Designing a minibinder against Campylobacter cytochrome c553

The binder covers a patch of Campylobacter cytochrome c553 (soluble cytochrome f) where helices meet loops and lysines border exposed hydrophobic side chains. It is a helical protein of 92 residues and meets this patch with its second and third helices. All structures and shifts in binding here come from computation, and none has been checked by experiment.

Target sequence: MKIYHIATAVLALNFSLLAADGAAIYKKCAACHGEKADVKYANKVPALTSISKEDRIKALQGYKDGSNNNFGMGKVMQLHAKNLSDEDMATVSEYIDSLK

Starting binder, our first working design: PHIHLSEKEIDRIVEDYARKVEERFQKRIAEEKPTSLEELRNLLHEVAADVMEEMIDDLEKYVSDDQLKKILDKLIAEQAKMEPQLPEILNQ

This is the structural model for those sequences.
Amino acid sequence: MKIYHIATAVLALNFSLLAADGAAIYKKCAACHGEKADVKYANKVPALTSISKEDRIKALQGYKDGSNNNFGMGKVMQLHAKNLSDEDMATVSEYIDSLK
Amino acid sequence: PHIHLSEKEIDRIVEDYARKVEERFQKRIAEEKPTSLEELRNLLHEVAADVMEEMIDDLEKYVSDDQLKKILDKLIAEQAKMEPQLPEILNQ
């Protein structure tokens, strides 16, 4: 009970960490790609850690603009990428590199 | 030209997702007879991704991207609920 109230207050105090935090951006990706970005999802999407930092950014940019539909999940990935800035894409790709 | 889905309508979509995934997953298990947790997890992910793809592609014709993102988040959460059940399924 009290722990949840304290955690809520702490989260509010740390609001500035949401802007470019690579771990926060990656949190939604982990369900499919794994906590360590090492999951070969659906036996066809390569582990994100096996892709170069630059190629991950290019893939995200392609999902955002609709040009990338590799493995048939382009709209699903577009919904995730739609609100990511180029800075966010670089930040999350750097975070994924740190998980290797 | 987008319609607005109520929370009840979104709940039904998530329920339909779960039902389709379960039905196809059971069929694929019977056909492929996976023998390891890794094989079973990969099969679940493949089935879940296929159903998710179909539903999102269909809904995007009528539903705003904001609501699609909300639905997608709920579908991913629904898939995550199935992951802990896999060891029991493997033991048949």

1. What does p.Ile56Gln do to a binder side chain that rests against target Lys75 and Val76? The design is expected to be a weaker binder, and we leave it. It has no reliable modelled pose, but a polar amide probably suits the valine and the lysine's hydrocarbon stem less well than isoleucine does.

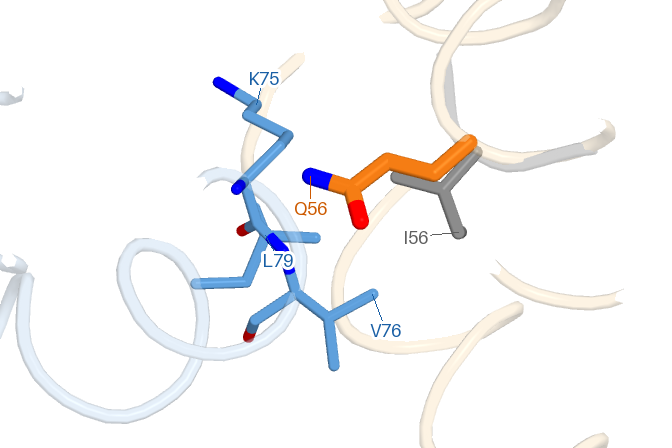
The p.Ile56Gln change, overlaid on the earlier pose, by target Lys75, Val76 and Leu79, with the old side chain gray, the new one orange and target residues blue. Dashes in these pictures mark polar contacts in a single prediction; the description keeps to bonds found in a majority of the models.

2. How about p.His45Lys with p.Leu68Ile? The histidine lies against target Tyr41 and Ala42, the leucine against target Leu79. We expect a weaker binder and keep neither change. The complex is too uncertain to show which is responsible.

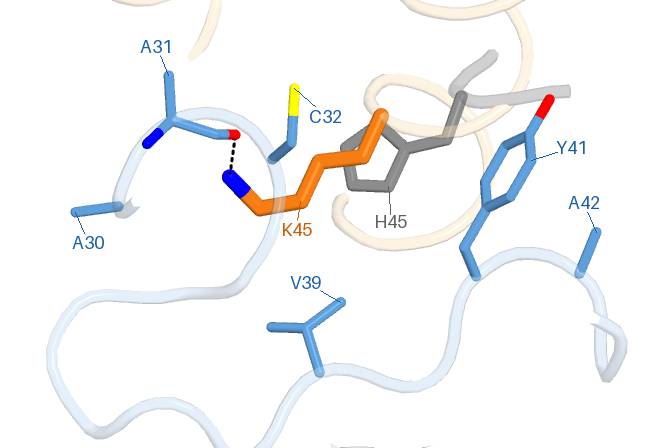
The p.His45Lys change near target Val39, Tyr41 and Ala42.

3. What if p.His45Gln, at that same Tyr41 and Ala42 contact, accompanies p.Glu53Arg, where the glutamate touches target Gly72 and Met73? This design is expected to be a stronger binder and becomes the working design. Both new residues keep their neighbours, and Gln45 adds a hydrogen bond to the backbone of target Ala42. That bond may explain the gain, though neither change is tested alone.

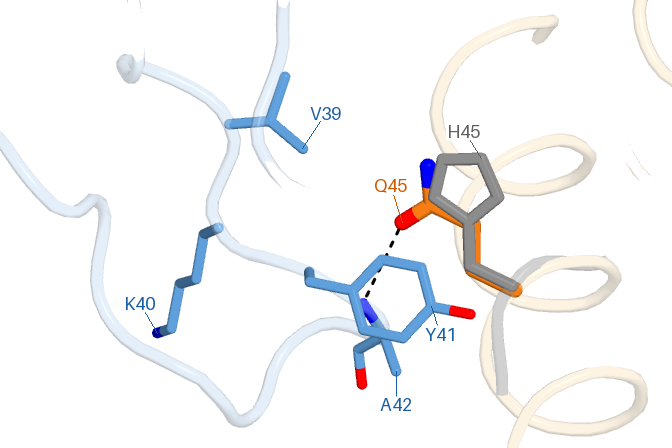
The p.His45Gln change beside target Tyr41 and Ala42.

4. Binder Lys69 touches target Leu79 and His80 and sits near the like charge of target Lys28, while binder Pro84 has no lasting contact. What follows from p.Lys69Tyr and p.Pro84Ala? Predicted binding is about level, so the working design stands. Tyr69 contacts all three target residues and hydrogen-bonds to Lys28, and Ala84 stays clear. The contacts do not explain why no gain follows.

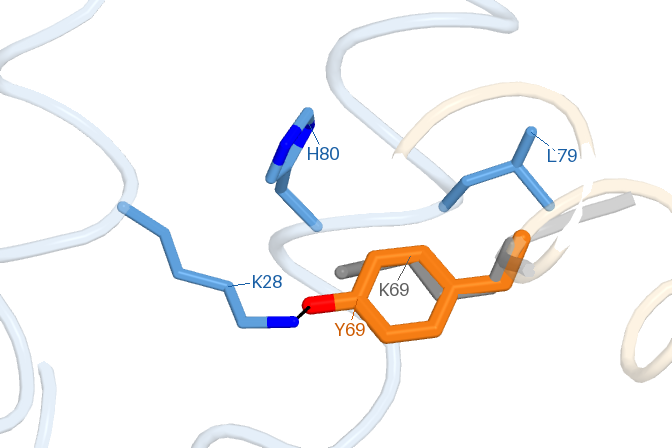
The p.Lys69Tyr change among target Lys28, Leu79 and His80.

5. Where do p.Ile56Asn and p.Asp65Asn take us? The isoleucine covers target Lys75 and Val76, and the aspartate forms salt bridges with target Lys75 and Lys82 while touching Leu79. The result is expected to be a far weaker binder and is dropped. No dependable pose emerges; giving up hydrophobic packing and charge pairing together is a plausible cause.

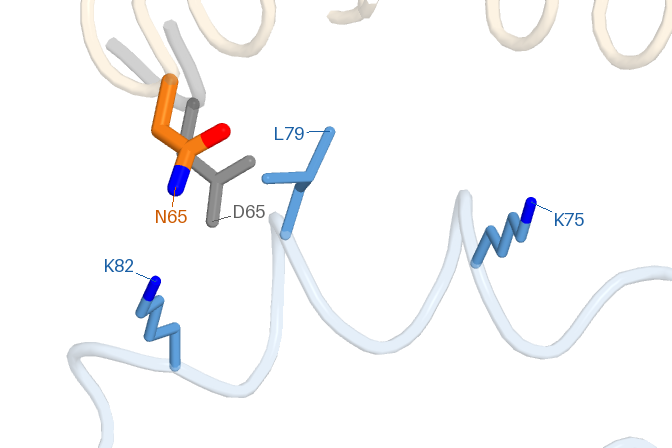
The p.Asp65Asn change near target Lys75, Leu79 and Lys82.

6. And p.Ile56Leu, again over target Lys75 and Val76, with p.Asp73Pro, whose aspartate only grazes target His80? A weaker binder is expected, so we move on. With no trustworthy pose, we can only suggest that proline disturbs the third helix or that leucine has the wrong shape.

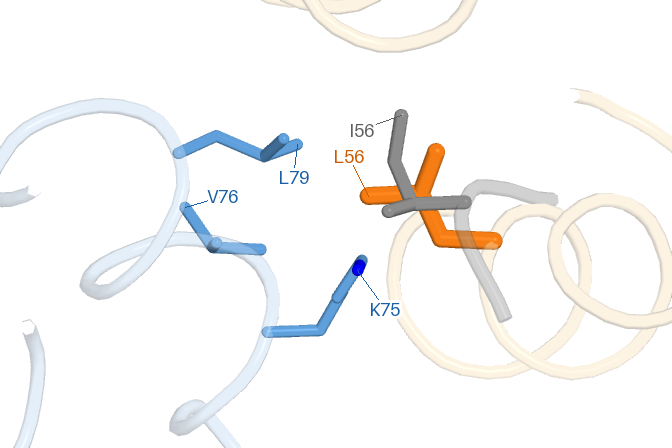
The p.Ile56Leu change by target Lys75, Val76 and Leu79.

7. What happens with p.Ile56Val and p.Lys69Phe? The isoleucine meets target Lys75 and Val76; the lysine meets target Leu79 and His80, close to Lys28. This pair is expected to give a weaker binder and is set aside. Its placement is uncertain. Valine, one carbon smaller, may cover too little, but phenylalanine could also be responsible.

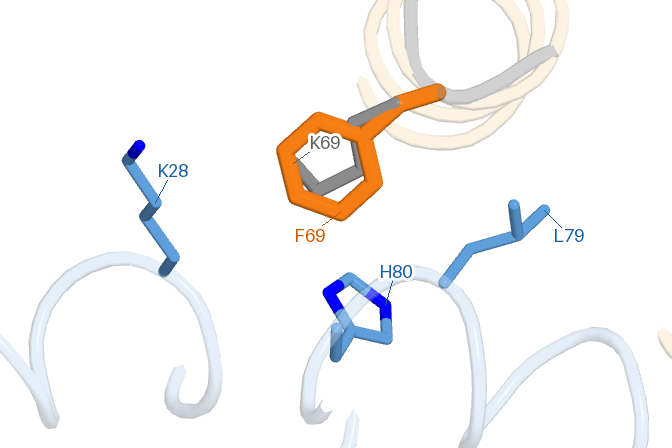
The p.Lys69Phe change, overlaid on the earlier pose, near target Lys28, Leu79 and His80.

8. Binder Gln45 touches target Tyr41 and bonds to the Ala42 backbone, and binder Asp73 brushes target His80. How do p.Gln45Phe and p.Asp73Glu fare? We expect a weaker binder and retain the working design. The pose is unresolved, though a phenyl ring cannot supply glutamine's hydrogen bond, which may matter.

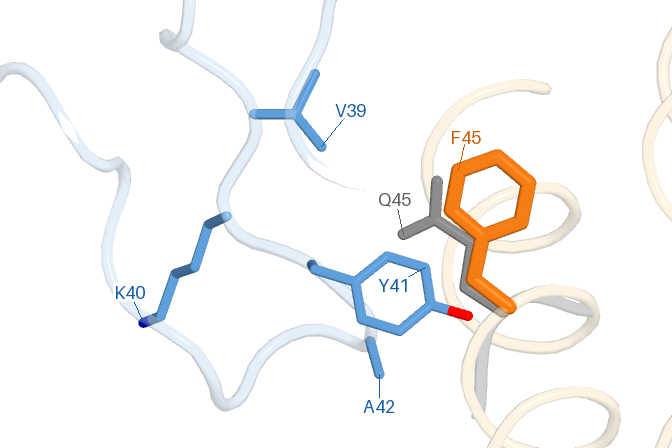
The p.Gln45Phe change, overlaid on the earlier pose, beside target Tyr41 and Ala42.

9. What comes of pairing p.Glu46Lys with p.Lys69Tyr? The glutamate lies on target Ala42, and the lysine on target Leu79 and His80, near Lys28. The design is expected to be a weaker binder and goes no further. It lacks a credible pose. Since Tyr69 was tolerated in design 4, suspicion falls on the new positive charge at 46, close to a lysine-bearing target loop.

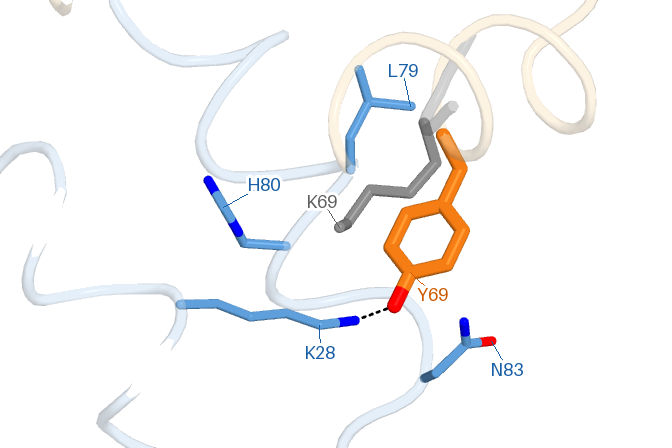
The p.Lys69Tyr change near target Lys28, Leu79, His80 and Asn83.

10. Binder Val21, in the first helix, makes no lasting target contact, and binder Arg53 touches target Gly72 and Met73. What do p.Val21Ile and p.Arg53Glu bring? This is expected to be a far stronger binder, and both changes enter the working design. Glu53 now also reaches target Lys75 and Val76 and hydrogen-bonds to their backbone. Binder Asp57 forms a salt bridge with Lys75, while binder Glu60 loses its packing there and Asp65 its bridge. Glutamate probably caps the start of the target helix, where backbone NH groups are exposed. Yet the starting Glu53 lacked these bonds, so Gln45 or Ile21, which stays off the interface, may help position it.

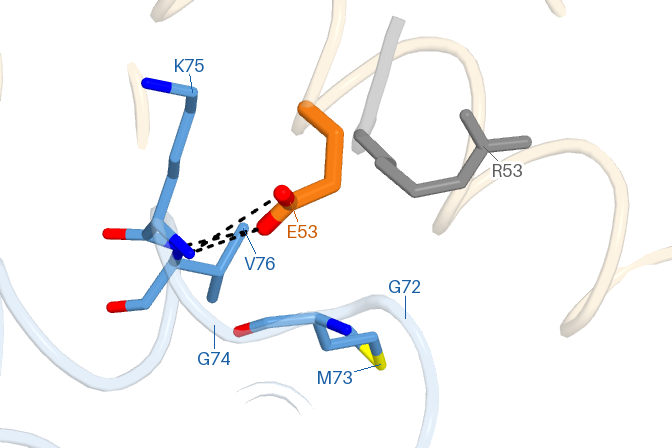
The p.Arg53Glu change beside target Gly72 through Val76.

11. What of p.Asn42Ser and p.Asp73Asn, where the asparagine touches target Asn43 and the aspartate now pairs with target Lys28? The design is expected to be neither a clearly stronger nor a clearly weaker binder, and is not adopted. Ser42 bonds to the Asn43 backbone, while Asn73 loses the salt bridge and merely skims target His80. The effects may cancel, or both may be small.

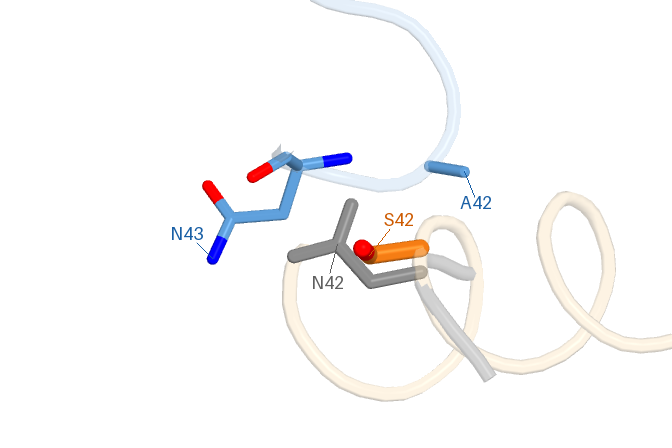
The p.Asn42Ser change by target Ala42 and Asn43.

12. What does p.Lys69Tyr do alone, with the lysine now touching only target Leu79? It is expected to make a stronger binder, and we carry it forward. Tyrosine lies against both Leu79 and His80 of the target, and its broad ring probably covers them better. The contrast with designs 4 and 9 suggests that its value depends on the surrounding binder sequence.

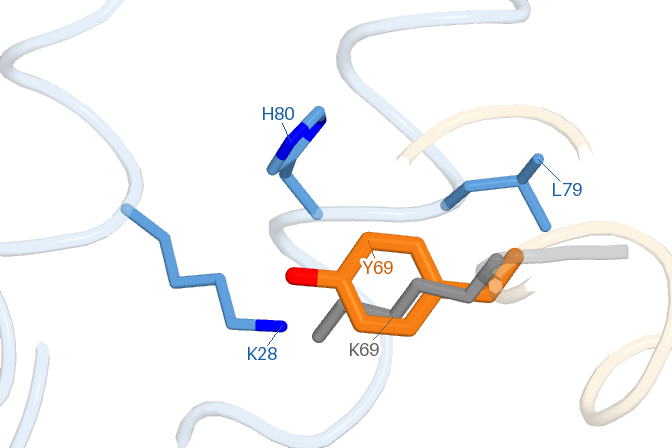
The p.Lys69Tyr change near target Lys28, Leu79 and His80.

13. Binder Asp65 touches target Leu79 and pairs with Lys82, and binder Leu72 sits among target Val76, Leu79 and His80. How do p.Asp65Glu and p.Leu72Tyr compare? A weaker binder is expected, and both are left behind. Glu65 keeps the salt bridge but leaves Leu79, while Tyr72 keeps the same neighbours. The lost contact or crowding by the ring could be the cost.

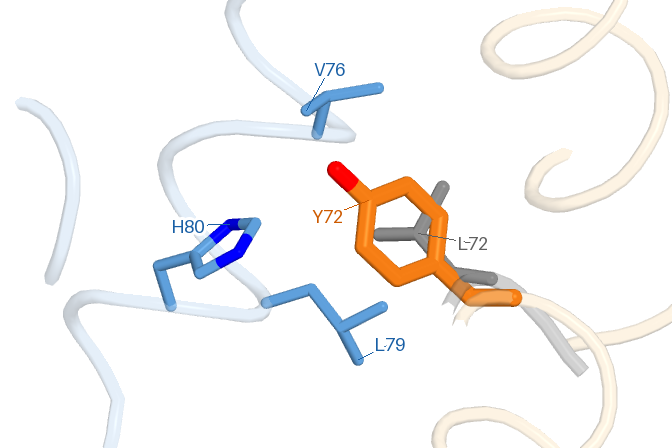
The p.Leu72Tyr change among target Val76, Leu79 and His80.

14. What results from p.Ala49Gly and p.Asp65Ser? The alanine touches target Met73, and the aspartate touches target Leu79 and bridges to Lys82. We expect a stronger binder, and this becomes the working design. Gly49 hardly meets target Tyr41 and Met73, and Ser65 touches Lys82 without a salt bridge. Elsewhere, the backbone of binder Gln45 gains a hydrogen bond to Tyr41, and binder Glu53 gains one to the target Gly74 backbone. Smaller side chains may let the binder settle closer, though we cannot divide the credit.

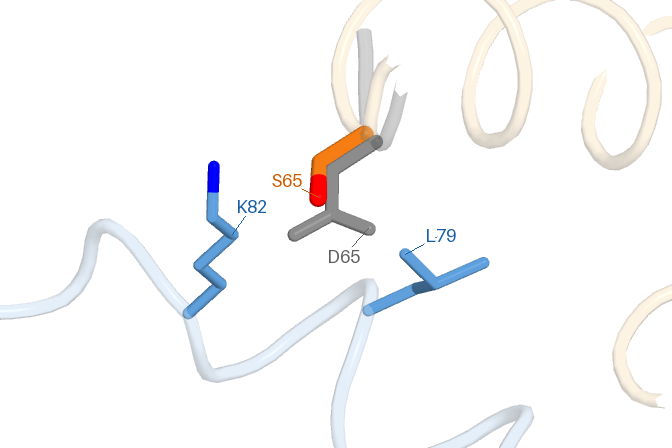
The p.Asp65Ser change by target Leu79 and Lys82.

15. Binder Glu53 bonds to the backbone of target Gly74, Lys75 and Val76, whereas binder Ala80 has no regular partner. What is the effect of p.Glu53Met with p.Ala80Lys? The design is expected to be a far weaker binder and is discarded. Met53 still touches target Met73, Lys75 and Val76 but makes none of those bonds, and binder Asp57 stops packing against Lys75. Lys80 gains a bond to the target Ala31 backbone, apparently too little to compensate.

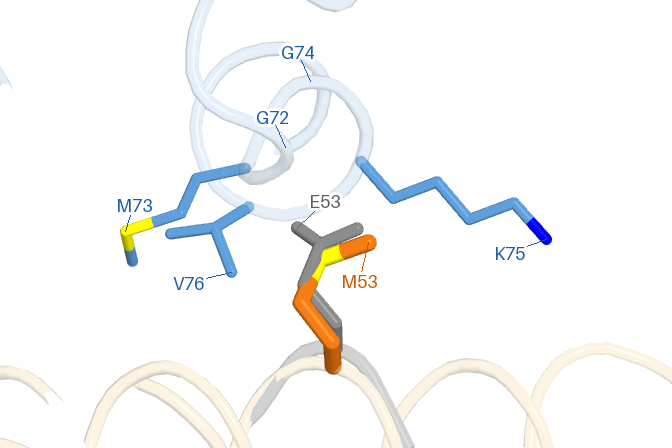
The p.Glu53Met change beside target Gly72 through Val76.

16. How does p.Glu53Pro, at that same stretch of backbone, combine with p.Asp73Glu, whose aspartate pairs with target Lys28? A far weaker binder is expected, so the working design stays. Glu73 preserves the salt bridge, but Pro53 touches only target Val76, and binder Gln45 and Gln79 lose their bonds to target Tyr41. Proline cannot provide the cap and may also distort the second helix.

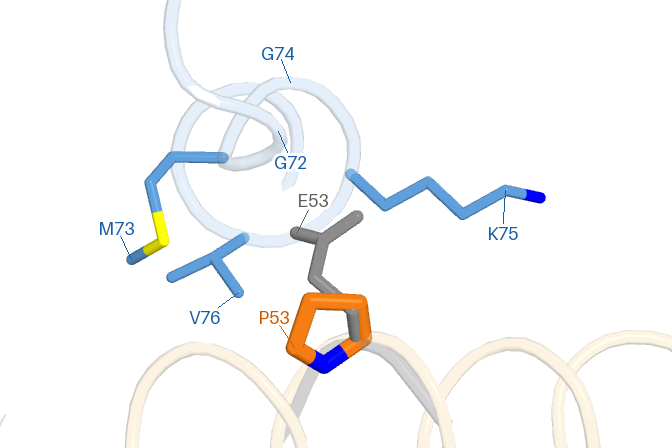
The p.Glu53Pro change beside target Gly72 through Val76.

17. What about p.Glu53Asn and p.Leu68Ile, which replace the backbone-bonding glutamate and a leucine resting on target Leu79? This design is expected to be a far weaker binder and is not kept. Asn53 bonds only to the target Gly72 backbone, Ile68 scarcely reaches Leu79, and binder Asp57 loses its packing on target Lys75. Asparagine, shorter and uncharged, probably cannot stand in for glutamate, though Ile68 may share the cost.

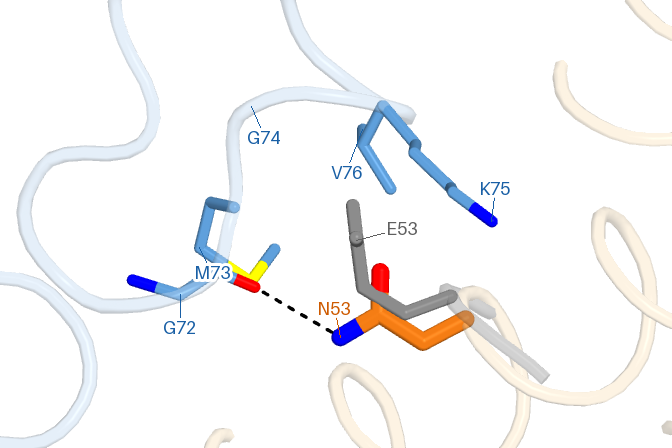
The p.Glu53Asn change beside target Gly72 through Val76.

Design 14 is the best overall. It has a confidently modelled interface and is expected to be a far stronger binder than the starting design. It carries p.Val21Ile, p.His45Gln, p.Ala49Gly, p.Asp65Ser and p.Lys69Tyr, with the original Glu53 restored.

Final binder: PHIHLSEKEIDRIVEDYARKIEERFQKRIAEEKPTSLEELRNLLQEVAGDVMEEMIDDLEKYVSSDQLYKILDKLIAEQAKMEPQLPEILNQ

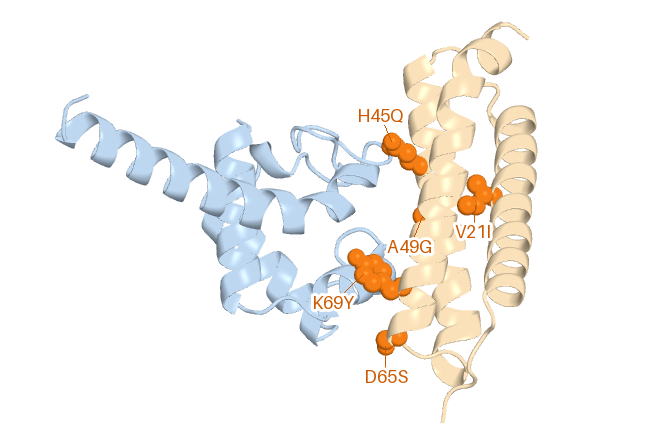
The final complex, with the target pale blue, the binder pale orange and side chains that differ from the start shown as orange spheres.

So what does this target want? The predictions favor a glutamate at binder position 53, bonded to the backbone of target Gly74, Lys75 and Val76. Beside it, they favor hydrophobic cover for target Val76, Leu79 and His80, supplied by binder Ile56, Leu68, Tyr69 and Leu72. At the target's Tyr41 and Ala42 loop, they favor hydrogen-bonding amides, as in binder Gln45 and Gln79.

Acids at binder 57 and 60 pair with target Lys75, and one at 73 pairs with target Lys28, although that bridge seems dispensable. Small residues at binder 49 and 65 are favored together, even at the price of a salt bridge.

The predictions argue against replacing binder Glu53 or Ile56. More tentatively, since these changes all came in pairs, they discourage lysine at 45 or 46, phenylalanine at 45, isoleucine at 68, tyrosine at 72 and proline within the contacting helices.